Tuning a minibinder against OrfD

The binder covers a patch of OrfD, from Brachyspira hyodysenteriae, made up of one face of a helix, a stretch of strand and the neighbouring loops. The binder itself is a helical miniprotein of 88 residues.

Target sequence: MYLPIAEKKKQQLIAKYNIEKEIIALENVILNKPSIIETDQFYTINGHKFPIYKRSSSAIFSSNICLKDQLILFFIRCNDKVLFTDIKFEE

Starting binder: SEEELRKMSRPELTRLANNAKRAGYHNEVQAYSQVLIYKQALDEEDEEDEEAREAIRRDLREAYRELARLRRLRRQGGQGQGQAQAQQ

This is the structural model for those sequences.
């Protein structure tokens, strides 16, 4: 499940870079074995702070991309569920 | 062919992914990417969380099967029937 802003960013990245399957694989990794790489940022829900975690991969070989790019997913864990808060595809 | 893929290192699979990219086999490129993402996850994960590791291994097995399937389809259509030379 994605925050609405994060879902919009995801769709923009898929349209621009054709990386939907790579995003799905990284999502599955996070959902099956959530990373413990904690950022120093928090997401607040109803006054409760949740640490933001991230996970990245550089194994992005879509036909439209020749650069060494890194896909990064940001998420929180709330009630044993994962909520994706941001996504980046950085050079 | 699937058994051979499972024995390959991440650098070897990366070379194959780049070869498929140059050859225009877009579905294979995506399948290589998924395999490599799951392999990286297994290399980075804590051994204590065996349930999570096994779930990633299941996803990896499915990704290997799909990659092998796409490679077989490419070979079946490659030499006279499924050539992409006329595209672009």

Every structure and binding outcome here is a computer prediction, not a measurement. Each mutant is built on the running best and replaces it only by improving on it. Mutations are always in the binder, and target residues are labelled as such.

The first mutant combines Q30→L and L36→Q in helix 3, where Q30 rests against target K21 and L36 against target F61. Versus the starting design, it is predicted to bind far more weakly. No reliable placement emerges. Putting a polar amide beside an aromatic ring may be costly, but either mutation could be responsible.

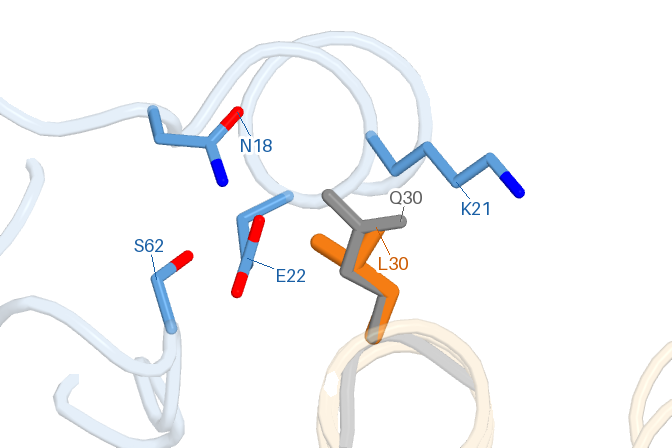
Q30→L overlaid on the earlier pose near target N18, K21 and E22, with the old side chain gray, the new one orange and target residues blue. Only one of the repeated predictions is pictured each time, with dashes for its possible hydrogen bonds; the description keeps to bonds found in a majority of the models.

Next come E44→N, at a loop glutamate that forms a salt bridge with target R55, and A55→R, at a helix 4 alanine touching target N32. In the prediction, the pair seems to hurt binding. The pose is uncertain, but removing an acid and adding a base plausibly suits target R55 and K33 poorly.

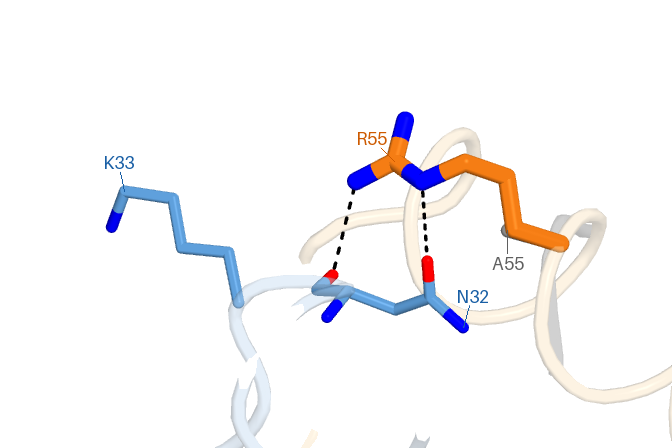
A55→R beside target N32 and K33.

V29→Y and I37→H replace two aliphatic residues of helix 3, the first touching target F61 and the second target E22 and A25. Once both are in the sequence, affinity is expected to be far lower. The binder finds no convincing fit, perhaps because these spots cannot take bulkier, more polar rings.

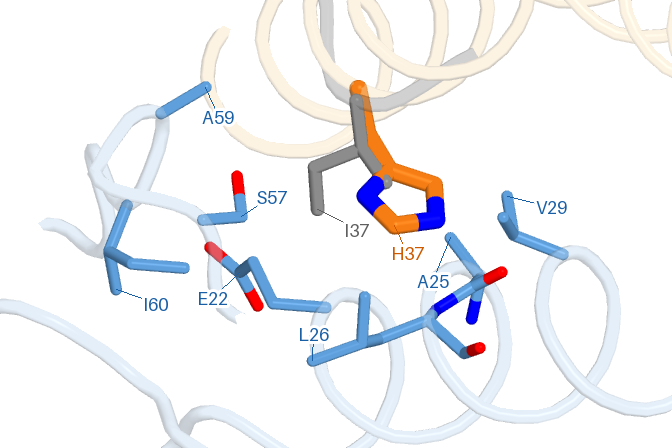
I37→H overlaid on the earlier pose near target E22, A25 and L26.

E45→Q changes a loop residue with no steady target contact, while R53→D reverses a helix 4 charge that grazes target K33. Carrying both, the binder is predicted to bind about like the running best, so neither is kept. D53 forms a salt bridge with target K33, and binder K21 meets target N64. Exposed ion pairs often earn little, since water already solvates both partners.

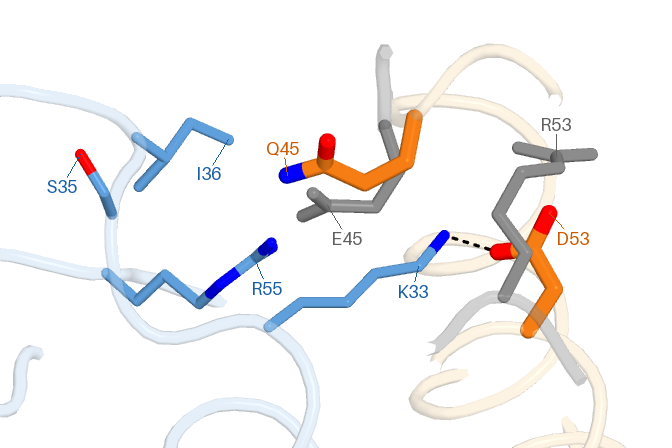
R53→D and E45→Q with target K33, S35 and R55.

N18→I alters a helix 2 residue lying on target F61, and D49→Y a loop residue with no lasting contact. In this mutant, modelled recognition of the target improves, making it the running best. I18 only brushes target F61, but Y49 leans on target S35, and binder E45 now touches target P34 and hydrogen-bonds to target S35. Binder I56 loses its packing on target K33. A better-seated loop may explain the gain, though neither mutation is tested alone.

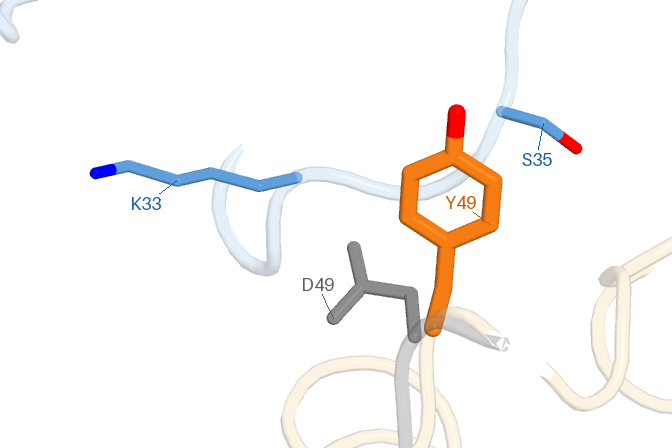
D49→Y beside target K33 and S35.

I18→V trims the residue brushing target F61, while A52→E enlarges a helix 4 alanine that skims target N32, K33 and P34. The computed outcome, compared with the running best, is a loss. V18 contacts target F61 and E52 lies against target N32 and K33, but Y49 leaves target S35. The glutamate may be disturbing the neighbouring binder loop.

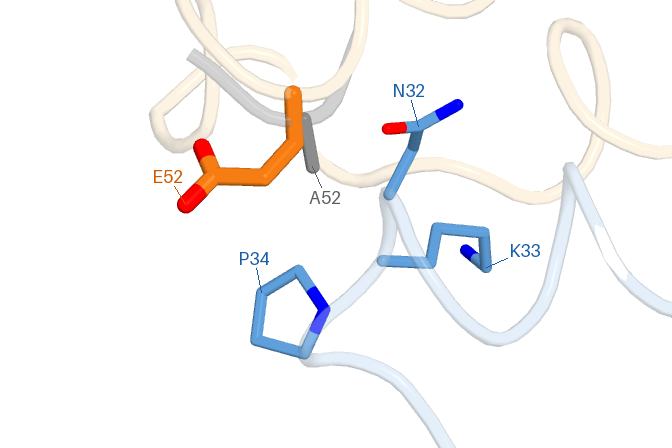
A52→E with target N32, K33 and P34.

Q34→F replaces a helix 3 glutamine that touches target K21 and A25 and hydrogen-bonds to the former's backbone. It comes with E44→H, at the salt bridge to target R55. Against the running best, this mutant is predicted to bind much more weakly. Its pose is unresolved, and giving up two polar links together is a likely cause.

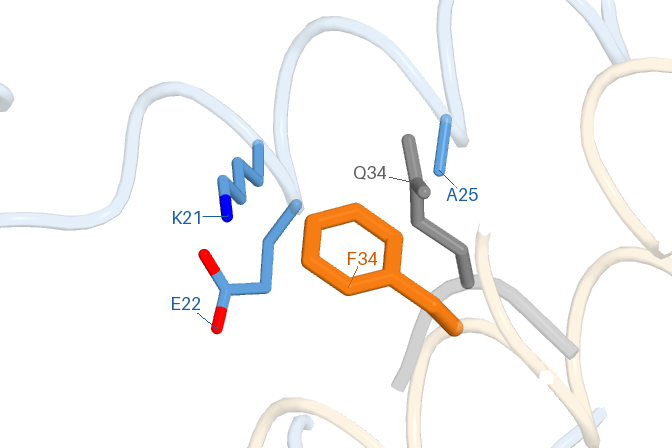
Q34→F near target K21, E22 and A25.

A52→G removes the methyl group that skims target N32, K33 and P34. By the prediction, it seems roughly binding-neutral, and the running best stands. G52 still grazes target N32 and K33, I56 settles against both, and the A41 backbone bonds to target K33. Meanwhile E45 lets go of target P34 and S35, so gains and losses may cancel.

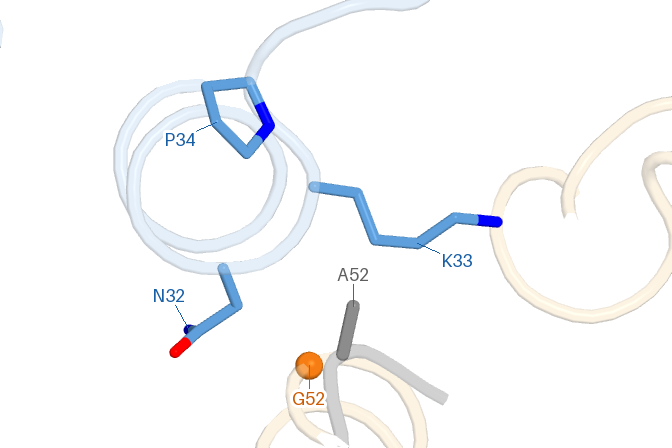
A52→G with target N32, K33 and P34.

I56→H and D59→E both face target N32 from helix 4, where I56 touches it lightly and D59 hydrogen-bonds to it. With these in place, expected affinity is much lower. There is no dependable pose to inspect, but a ring and a longer acid might crowd that asparagine.

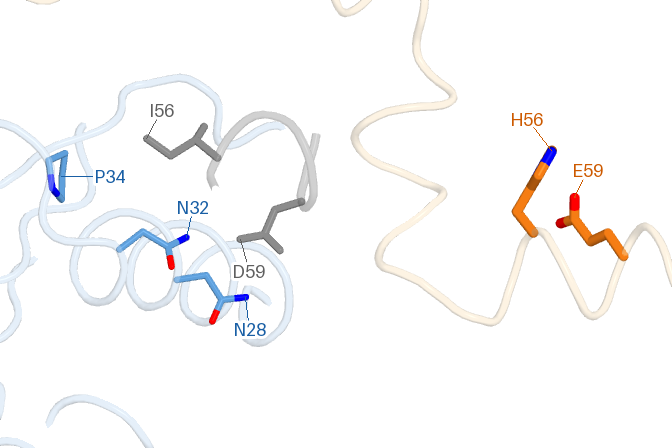
D59→E and I56→H overlaid on the earlier pose near target N28, N32 and P34.

Q34→N shortens by one carbon the side chain that bonds to the backbone of target K21 and lies against target K21 and A25. Carrying it, the binder is predicted to bind far worse than the running best. N34 merely grazes target K21, E22 and A25, without the hydrogen bond. The amide is unchanged, so reach appears to matter.

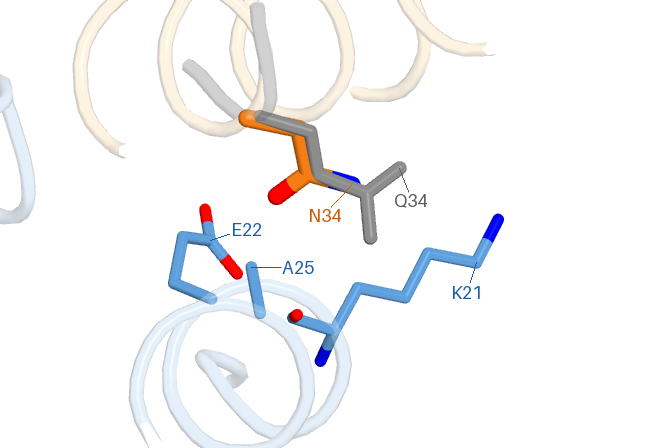
Q34→N near target K21, E22 and A25.

E45→M changes the loop glutamate that now touches target P34 and hydrogen-bonds to both the backbone and side chain of target S35. Modelled recognition is far poorer than in the running best. No clear binding mode remains. Methionine probably cannot replace those bonds, although their loss in the A52→G mutant is tolerated, so they are unlikely to be the whole explanation.

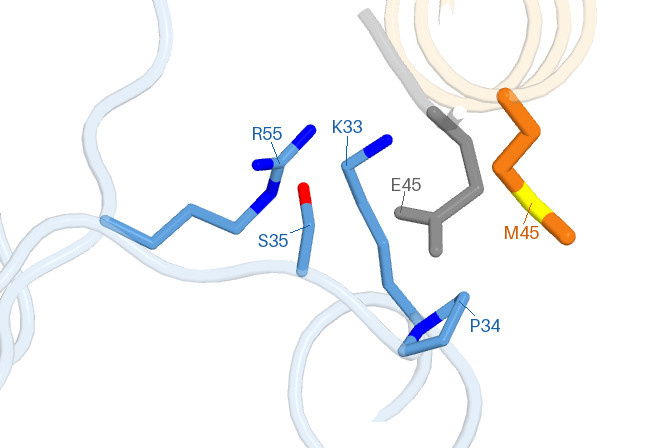
E45→M with target K33, P34 and S35.

K21→D replaces a helix 2 lysine that hydrogen-bonds to the backbone of target I65. The predicted outcome is a large loss. The complex cannot be placed with confidence. A short acid presumably lacks both the reach and the hydrogen-bond donor that this target loop accepts from lysine.

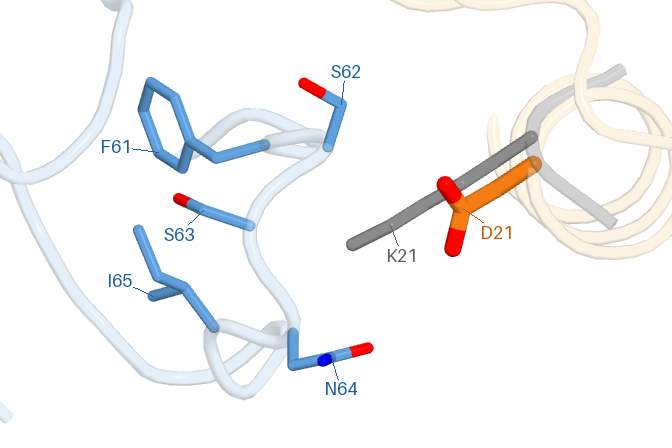
K21→D beside the target loop from F61 to I65.

S33→G and I37→A pare down helix 3. S33 touches target E22 and bonds to the backbone of target A59 and F61, while I37 covers target E22 and A25. Set against the running best, the mutant is computed to bind far more weakly. It has no settled pose, plausibly because central contacts are stripped away and glycine also loosens the helix.

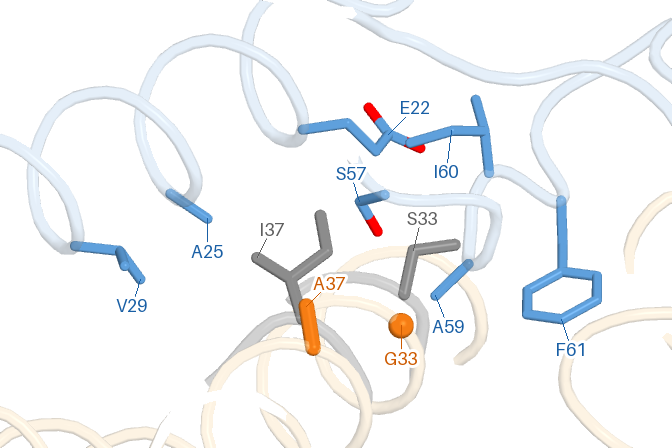
I37→A and S33→G overlaid on the earlier pose near target E22, A25, A59 and F61.

K21→E puts an acid in place of the lysine bonded to the backbone of target I65, and I37→V takes a carbon from the contact with target E22 and A25. The pair seems to hurt predicted binding badly. No trustworthy arrangement results. The earlier aspartate makes charge reversal a suspect, leaving the valine's effect unknown.

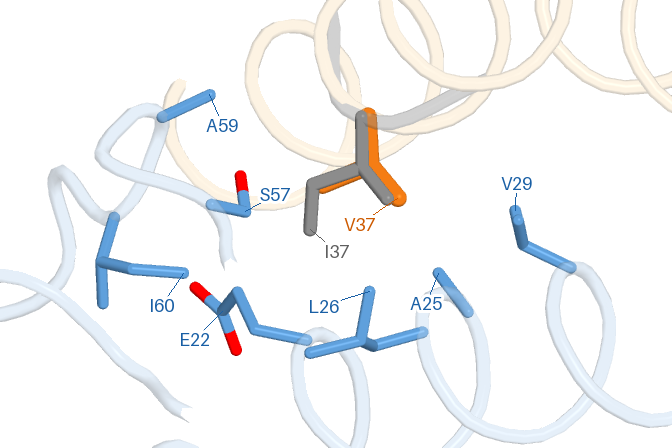
I37→V overlaid on the earlier pose near target E22, A25 and L26.

A41→V adds two methyl groups where helix 3 meets target V29. Once it is in, affinity is expected to fall steeply. The binder's position becomes uncertain. The helices probably approach too closely here for a branched side chain.

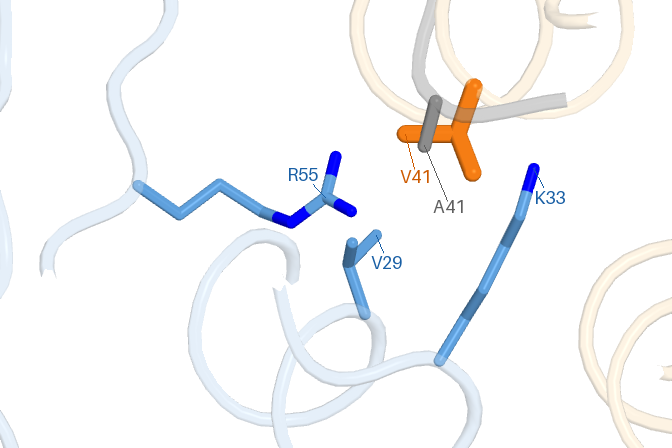
A41→V with target V29, K33 and R55.

Q40→E charges a helix 3 residue that lightly touches target S56, S57 and S58, and A52→G again removes the methyl near target N32, K33 and P34. With both, the binder is predicted to bind better, and it becomes the running best. E40 hydrogen-bonds to target S57, Q30 to target E22 and the A41 backbone to target K33, while I37 reaches target I60. Q34 and E45 lose their bonds to the target backbone, and E45 leaves target P34. Since A52→G alone is about neutral, the gain points to E40, a strong hydrogen-bond acceptor, possibly helped by the glycine.

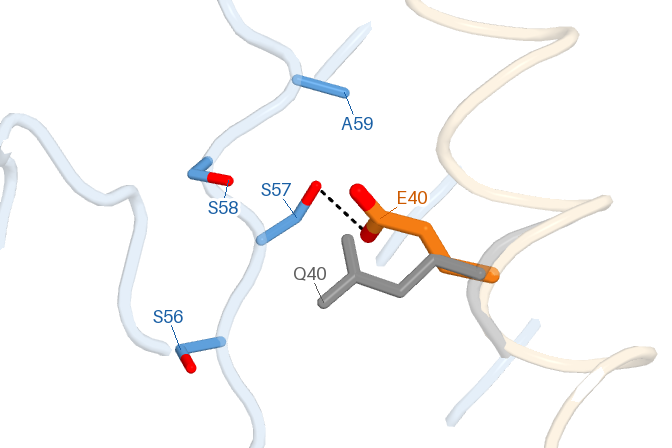
Q40→E beside target S56, S57 and S58.

T14→M changes a helix 2 contact with target F61. It is paired with Q30→Y, at a glutamine that lies along target K21 and E22 and bonds to target E22 and the backbone of target N18. Here, modelled recognition is poorer than in the running best. M14 still touches target F61, and Y30 trades the bond to target E22 for another to target N18. Elsewhere, binder D46 gains a salt bridge to target K33, but Q34 and I37 lose some packing, suggesting that the added bulk shifts helix 3.

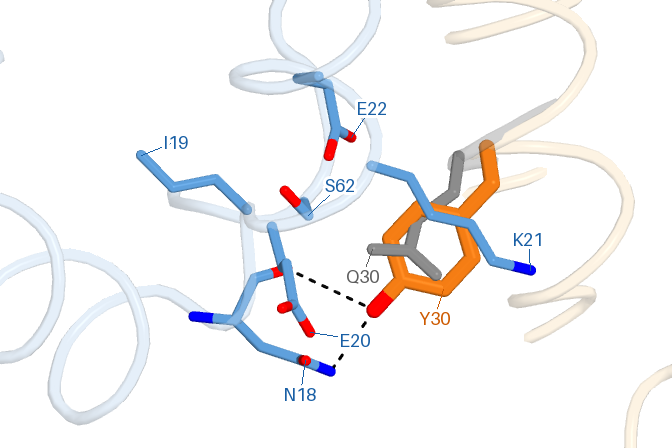
Q30→Y near target N18, K21 and E22.

A55→Q lengthens the helix 4 residue resting on target N32. The computed outcome is a gain, and the mutant becomes the running best. Q55 touches the same asparagine, while I37 loses target I60 and the E44 backbone loses a bond to target K33. An amide may suit this polar neighbour, but the contacts do not explain the improvement.

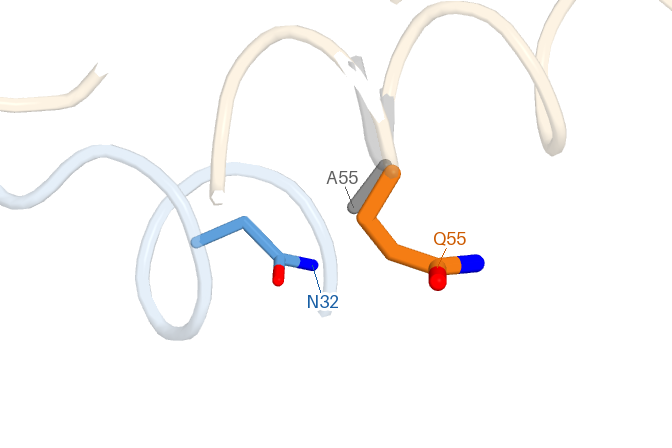
A55→Q beside target N32.

S33→D replaces the serine that touches target E22 and bonds to the backbone of target A59. Versus the running best, this mutant is predicted to bind far more weakly and is dropped. D33 bonds to the backbone of target F61 and S62 but sits close to target E22, and Y49 loses contact with target K33. Repulsion between the two acids probably outweighs the new bonds.

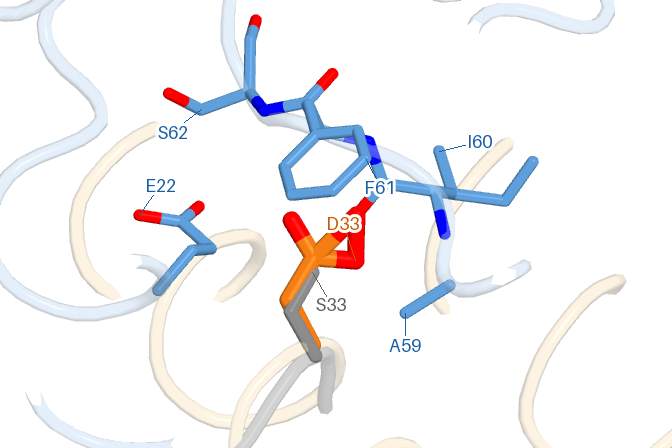
S33→D with target E22, A59, F61 and S62.

The best design overall carries N18→I, Q40→E, D49→Y, A52→G and A55→Q. It has a confidently modelled interface and is predicted to bind far better than the start.

Final binder: SEEELRKMSRPELTRLAINAKRAGYHNEVQAYSQVLIYKEALDEEDEEYEEGREQIRRDLREAYRELARLRRLRRQGGQGQGQAQAQQ

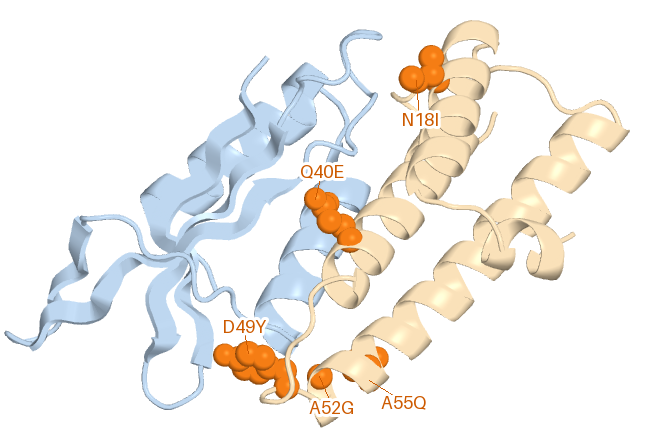
The final complex, with the target pale blue, the binder pale orange and side chains that differ from the start as orange spheres.

The predictions favor a binder that surrounds target F61 with largely nonpolar side chains, here T14, A17, I18, V29 and L36, while a lysine at binder position 21 donates hydrogen bonds to that loop's backbone. Along the target helix, they favor glutamines at binder positions 30 and 34, a small neutral serine at 33, isoleucine at 37 and a compact alanine at 41, with the untested Y38 adding contact.

Toward the edge, the favored design offers E40 to target S57, E44 and D46 to the basic patch of target K33 and R55, Y49 to target K33 and P34, and Q55 and I56 to target N32. The clearest things to avoid in the binder, each predicted from a single mutation, are an acid at 21 or 33, a shorter amide at 34, valine at 41 and methionine at 45. Preferences drawn from paired mutations are less certain.